# Shaping a nanobody against a phage connector protein

A tryptophan in the C-terminal loop offers a broad aromatic surface on our target, the phage gp6-like head-tail connector protein from an unclassified Aureimonas.

Target sequence: MAPSVADLKAQLTIEHDEDDALLAGKITAATGYMLDYTGRDEIPKGERAASAYREAILLTAAHLYTHRGDGSEIVDIPATARRLVAAYYDWPI

Starting nanobody: DVQLVESGGGLVQPGGSLRLSCAASESNIKYLTLAWYRQGPGEQRELVAVIFGDGTTKYADSVKGRFTISRDNAKNMVYLLMSNLRPEDTAVYYCNRFRREPWGQGTQVTVSS

Predicted structure:
């Protein structure tokens, strides 16, 4: 289960609604990235997988939000987020 | 929805090099994972190379050390540089988002003397 905008706001200690659309966009980007990184089109079944992806997505979305204005051509994804889902790696190559 | 168009294919001799291009439009590719696939005559389409949003890459064993995938997010482009080409690299090459439909028309690469 992907995190909500409310979940991300809680992590970032945001108490206003002005960035809700922006935050939703970062959650979408982070979710896609974590699935792609592990070679999957959906989060694996089970509470351990759900918790791992949820935390990885939150870390990544928060990172994307706080670095949204740095001008980088390459998206920098936290190593800690990648480690959380490493066990679910499922690429054919 | 991002739109992707392949180009740069052609006829090349064994041992030669060729660079394929994938031009994206309608939206940017910055966060997307993009891939090159190929399909030889009578073959199933196979994954050749992947580039993630952070620039890391993966390659099929048959092309490691010979092919390089790269991205230029500012130009909204993905590339496949193919070196030391072999007859078995002959195929239609496709650029797409990983695990997404539909497929474009692709670009034909023919490696022949």
């Amino acid at each position: 289960m992907a995190p909500s905008v409310a979940d991300l706001k809680a992590q970032l200690t945001i108490e206003h609604d002005e960035d809700d659309a922006l935050l939703a966009g970062k959650i979408t980007a982070a979710t896609g990235y974590m699935l792609d990184y592990t070679g999957r089109d959906e989060i694996p079944k089970g509470e351990r997988a759900a918790s791992a992806y949820r935390e990885a997505i939150l870390l990544t979305a928060a990172h994307l939000y706080t670095h949204r204005g740095d001008g980088s051509e390459i998206v920098d994804i936290p190593a800690t987020a990648r480690r959380l889902v490493a066990a679910y790696y499922d690429w054919p190559i | 929805d991002v739109q992707l168009v392949e180009s740069g294919g052609g006829l090349v001799q064994p041992g030669g090099s060729l660079r394929l291009s994938c031009a994206a439009s309608e939206s940017n590719i910055k966060y997307l994972t993009l891939a090159w696939y190929r399909q030889g005559p009578g073959e199933q389409r196979e994954l050749v190379a992947v580039i993630f949003g952070d620039g890391t890459t993966k390659y099929a064993d048959s092309v490691k050390g010979r092919f390089t995938i790269s991205r230029d997010n500012a130009k909204n482009m993905v590339y496949l540089l193919m070196s030391n080409l072999r007859p078995e690299d002959t195929a239609v090459y496709y650029c797409n988002r990983f695990r997404r439909e539909p497929w474009g028309q692709g670009t034909q690469v023919t490696v022949s003397s």

All structures and binding effects here are computed predictions, not laboratory measurements. Numbering is sequential along each chain and follows no antibody scheme.

Initially, the nanobody's L47, V50, F52, K58 and F98 surround that tryptophan, target W91. Each round mutates the parent sequence, meaning the best design so far. Residues belong to the nanobody unless marked as the target's.

## Round 1: L34M

Problem: What does L34M, a more flexible hydrophobic side chain in CDR1, do?

Solution: It ranks worse and is dropped. L34 has no lasting target contact, and the variant cannot be placed reliably, so contacts do not explain the result.

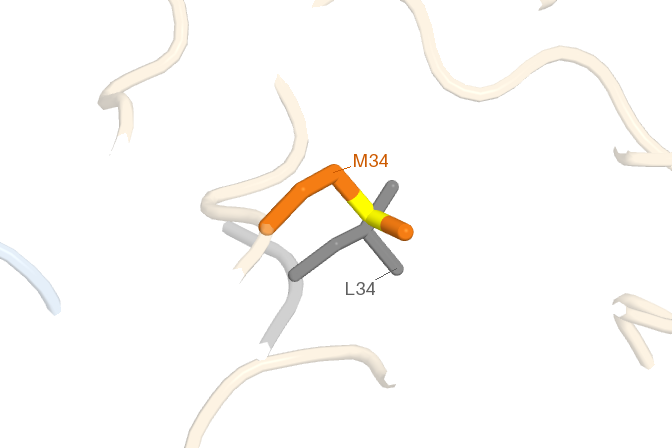
L34M, with no target residue near enough to draw; close-ups show old side chains in gray, new ones in orange and target residues in blue. The close-ups each come from a single predicted structure, whose polar contacts are dashed; a bond that most other predictions lack is treated as absent in the text.

## Round 2: Y31F, G55K, F98Q

Problem: How do Y31F, G55K and F98Q, one in each CDR, fare together?

Solution: The calculation disfavors them, and the parent sequence stays. Y31 hydrogen-bonds to target K26 and rests against target A29, L64 and V75. G55 grazes target I74, while F98 meets target G39 and W91. The variant's pose is uncertain; the lost hydroxyl, added charge or lost ring could each contribute.

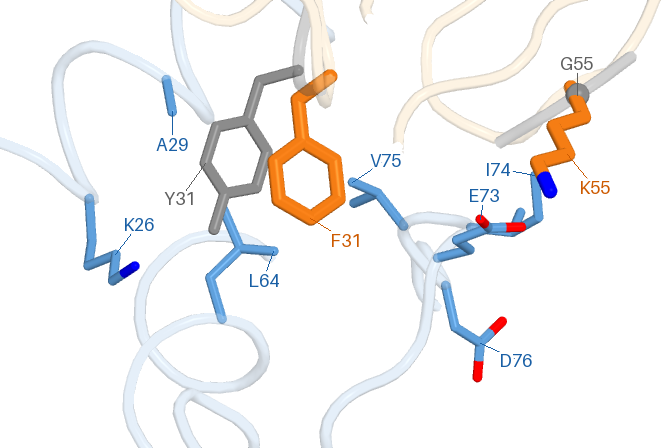
Y31F and G55K laid onto the earlier pose, near target K26, A29, L64, I74 and V75.

## Round 3: N28S, L32V, F52N

Problem: What follows from N28S and L32V in CDR1, with F52N in CDR2?

Solution: The trio is predicted to strengthen binding and is carried forward. Position 28 makes no steady contact either way, but V32 gains packing against target D36. F52 lay against target D36, Y37 and W91; N52 meets target Y89 and W91.

The nanobody also shifts, separating L47 from target W91 and breaking R99's hydrogen bond to the target G39 backbone. Smaller side chains may allow a better seating, though no single mutation can be credited.

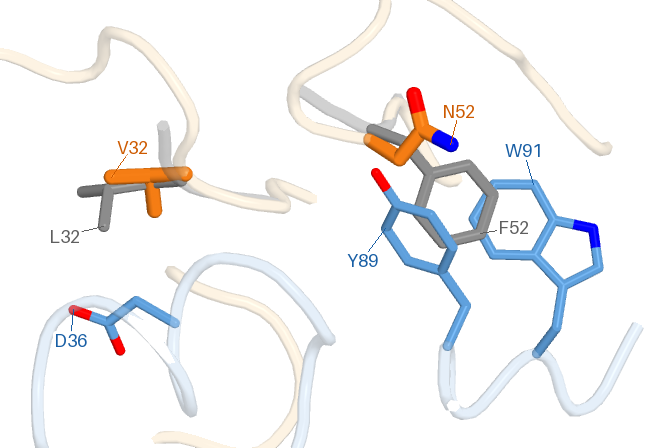
F52N and L32V beside target D36, Y89 and W91, with the old binder laid onto the new pose.

## Round 4: R100Y

Problem: How does R100Y, trading a CDR3 charge for a ring, compare?

Solution: It is expected to reduce affinity and is discarded. R100 forms a salt bridge with target D36, whereas tyrosine finds no stable partner. Losing that charge pair is the likely cost.

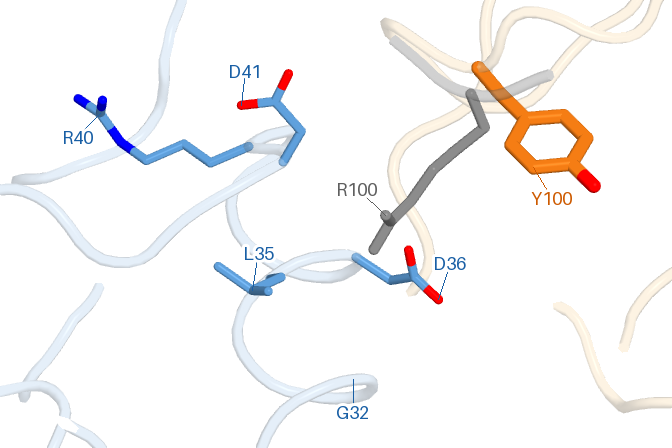
R100Y near target D36, R40 and D41.

## Round 5: N52I

Problem: What happens when N52I makes this CDR2 position hydrophobic?

Solution: The ranking hardly moves, so N52 stays. Both side chains lie against target Y89 and W91, suggesting that the amide is dispensable. D54 gains packing and a backbone hydrogen bond with target Y89, without evident benefit.

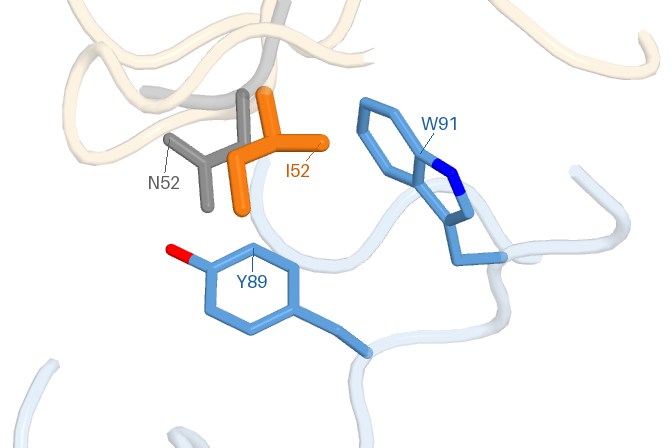
N52I beside target Y89 and W91.

## Round 6: Y31Q, R97Y, F98I

Problem: Where does Y31Q in CDR1, combined with R97Y and F98I in CDR3, rank?

Solution: Far worse, and none is kept. In the parent sequence, Y31 now nestles against target Y37, D76, I77 and R82. R97 makes a salt bridge with target D36, and F98 touches target G39, D90 and P92. Any of these contacts might suffer, but the variant has no dependable pose to inspect.

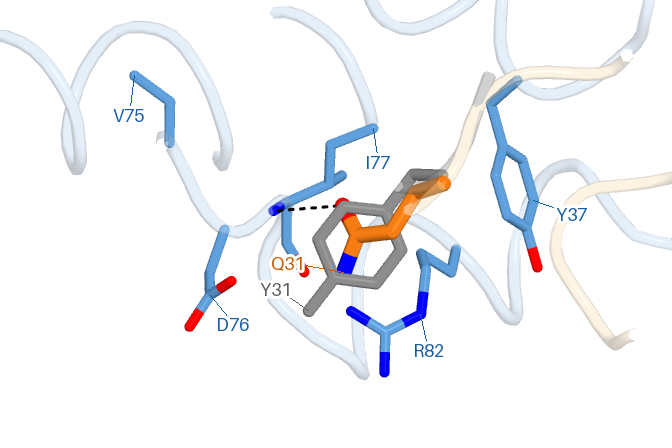
Y31Q among target Y37, D76, I77 and R82.

## Round 7: R100K

Problem: What does R100K, exchanging one positive CDR3 residue for another, change?

Solution: Predicted binding is about the same, and R100 remains. Lysine preserves the salt bridge to target D36, while D54 adds a backbone hydrogen bond to target Y89. Together with round 4, this suggests that charge is what matters here.

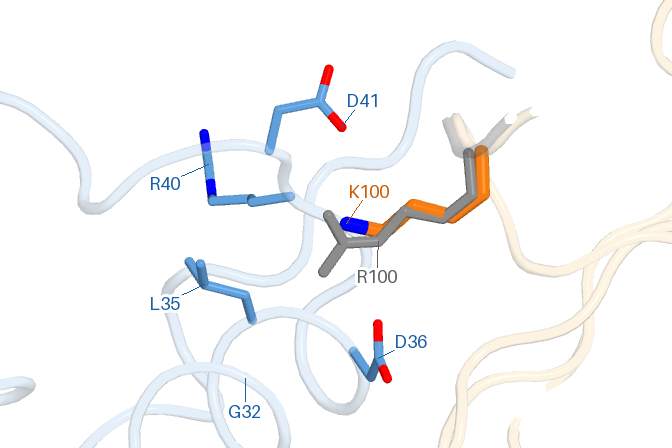
R100K near target D36, R40 and D41.

## Round 8: Y31I

Problem: How does the calculation treat Y31I, a branched aliphatic residue in CDR1?

Solution: It is strongly disfavored, so Y31 stays. No reliable arrangement replaces the tyrosine's packing against target Y37, D76, I77 and R82. Hydrophobicity alone seems insufficient; the ring's shape and reach, and perhaps its hydroxyl, may be needed.

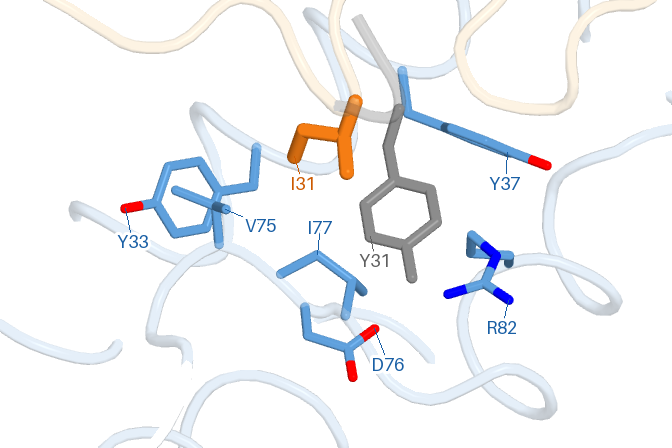
Y31I among target Y37, D76, I77 and R82.

## Round 9: S28M, T33Y, R99H

Problem: What comes of S28M and T33Y in CDR1, plus R99H in CDR3?

Solution: The set is predicted to weaken binding greatly and is dropped. S28 has no steady partner, but T33 hydrogen-bonds to the backbone of target D36 and Y37 and touches target G39. R99 forms a salt bridge with target D90. The variant's placement is unresolved; crowding at 33 or lost charge at 99 are possible causes, neither isolated here.

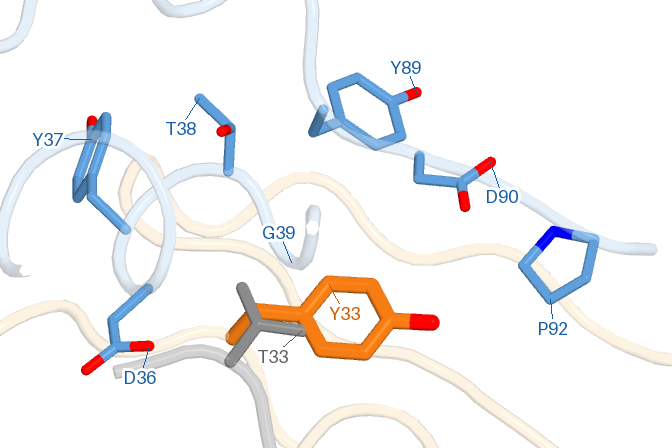
T33Y near target D36, Y37, T38 and G39.

## Round 10: G53V

Problem: G53V adds a side chain in CDR2. With what result?

Solution: It ranks far worse, and glycine is retained. G53 only brushes target Y37 and Y89, and the variant cannot be positioned confidently. Valine may lack room or distort a turn that suits glycine.

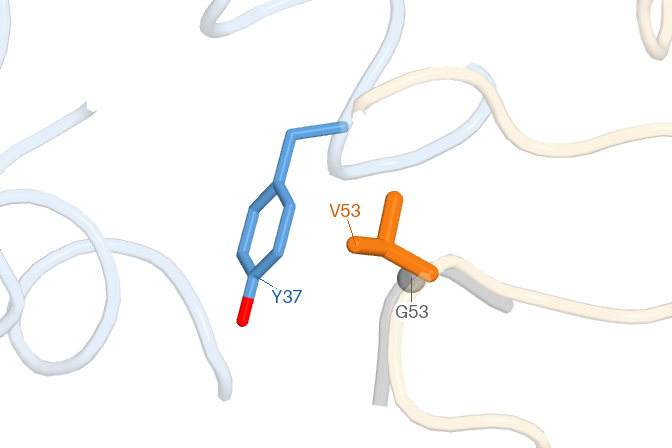
G53V beside target Y37.

## Round 11: T57I

Problem: How does T57I, removing a CDR2 hydroxyl and adding bulk, fare?

Solution: Expected affinity is essentially unchanged, and T57 stays. Its glancing contact with target W91 disappears, as does Y31's packing against target D76. Neither appears decisive.

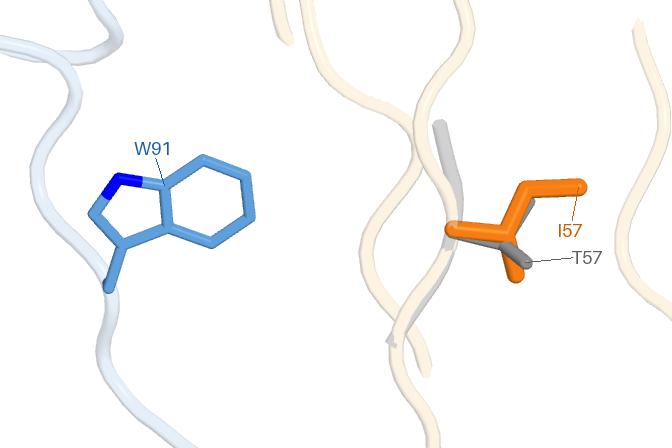
T57I beside target W91.

## Round 12: S28D, D54W, R99Y

Problem: What is the joint effect of S28D, D54W and R99Y across the three CDRs?

Solution: They are expected to reduce affinity sharply and are not adopted. S28 lacks a regular contact, but D54 hydrogen-bonds to target Y37 and Y89, and R99 pairs with target D90. Bulky aromatics may disrupt either polar site, although no trustworthy pose shows how.

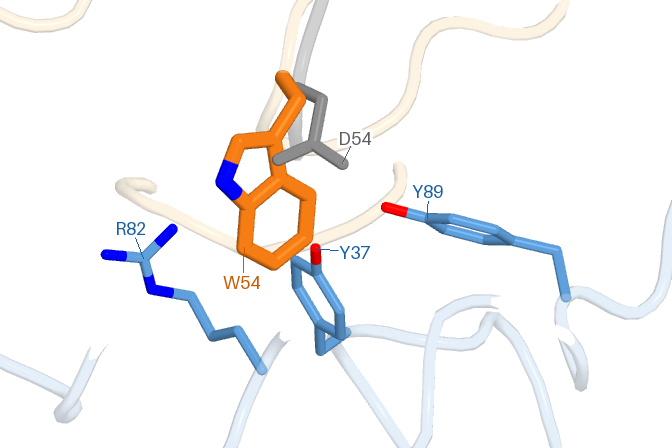
D54W laid onto the earlier pose, near target Y37, R82 and Y89.

## Round 13: D54Y

Problem: What does D54Y in CDR2 do by itself?

Solution: The calculation strongly disfavors it, leaving the parent sequence intact. D54 leans on target Y37 and hydrogen-bonds to target Y37 and Y89; the variant has no convincing placement. A large neutral ring probably cannot replace the carboxylate.

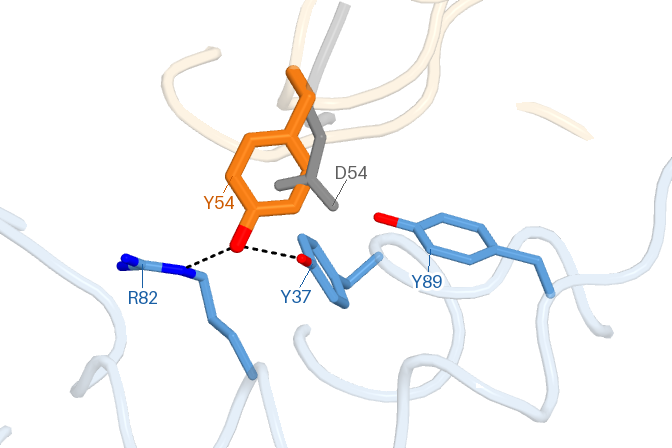
D54Y near target Y37, R82 and Y89.

## Round 14: D54E

Problem: How does D54E, lengthening the same side chain by one carbon, compare?

Solution: It ranks better and joins the parent sequence. E54 keeps the hydrogen bond and packing with target Y37, gives up the bond to target Y89, and gains a salt bridge with target R82. The extra reach plausibly brings the opposite charges together.

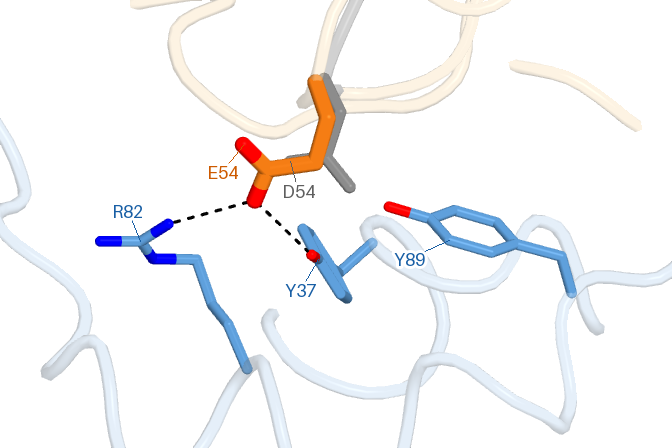
D54E near target Y37, R82 and Y89.

## Round 15: R99N

Problem: What happens when R99N puts a short, neutral amide in CDR3?

Solution: It ranks about level, so R99 remains. Arginine now hydrogen-bonds to the target G39 backbone, touches target R40 and forms a salt bridge with target D90. Asparagine keeps the backbone bond and hydrogen-bonds to target D90, apparently an adequate substitute.

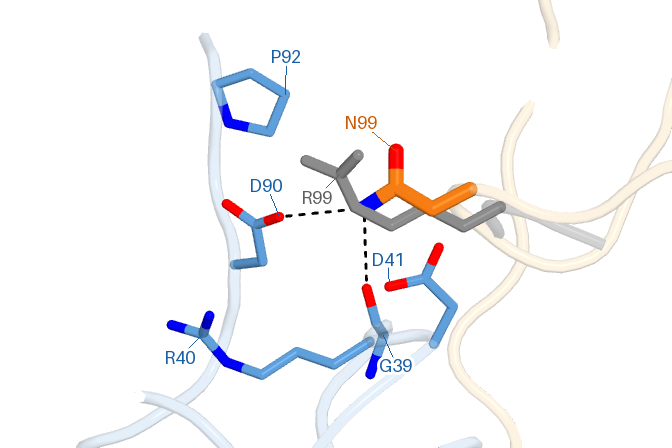
R99N near target G39, R40 and D90.

## Round 16: F98L

Problem: What does F98L, swapping a CDR3 ring for an aliphatic chain, do?

Solution: It is favored by the calculation and kept. Both residues sit against target G39 and P92. Meanwhile, R99 gains packing with target D41, and R100 gains a hydrogen bond to the target R40 backbone. Smaller leucine may let its neighbors settle closer.

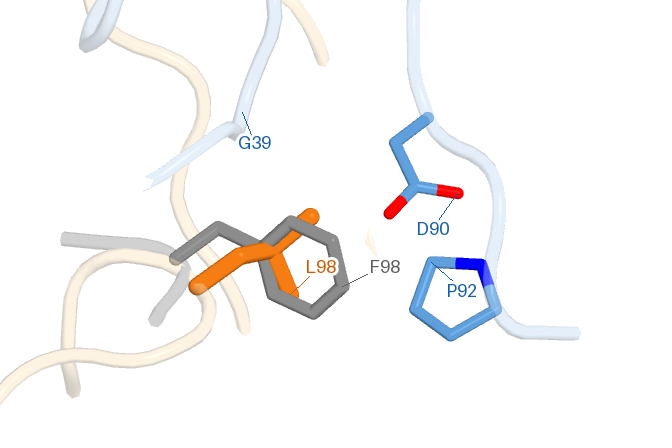
F98L near target G39, D90 and P92.

## What this target wants

The best design carries N28S, L32V, F52N, D54E and F98L. It ranks far better than the start, with a confidently predicted interface.

Final sequence: DVQLVESGGGLVQPGGSLRLSCAASESSIKYVTLAWYRQGPGEQRELVAVINGEGTTKYADSVKGRFTISRDNAKNMVYLLMSNLRPEDTAVYYCNRLRREPWGQGTQVTVSS

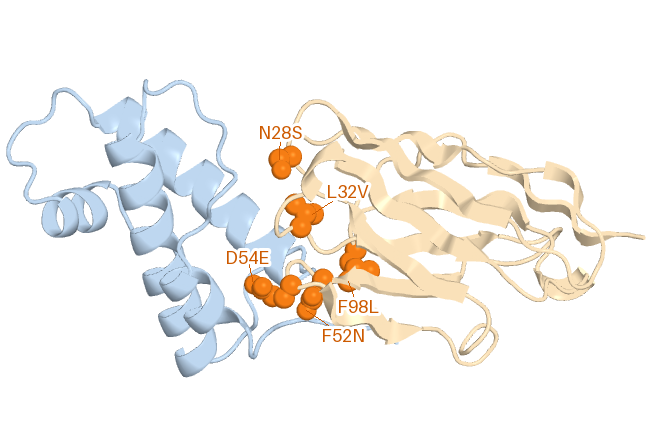
The final complex, with the target pale blue, the binder pale orange and side chains that differ from the start as orange spheres.

The predictions favor complementary charges: R97 and arginine or lysine at 100 facing target D36, and glutamate at 54 reaching target R82. Position 99 accepts arginine or asparagine as a partner for target D90.

For packing, they favor tyrosine at 31 against target Y37, I77 and R82, and leucine at 98 against target G39 and P92. V32 and T33 lie along target D36 to G39, while L47, V50, T56, K58 and asparagine or isoleucine at 52 cover the target's tail around W91.

They argue against isoleucine at 31, valine in place of G53, and tyrosine at 54 or 100. Aromatics at 33, 97 and 99 are disfavored only in combinations, so their individual effects remain open.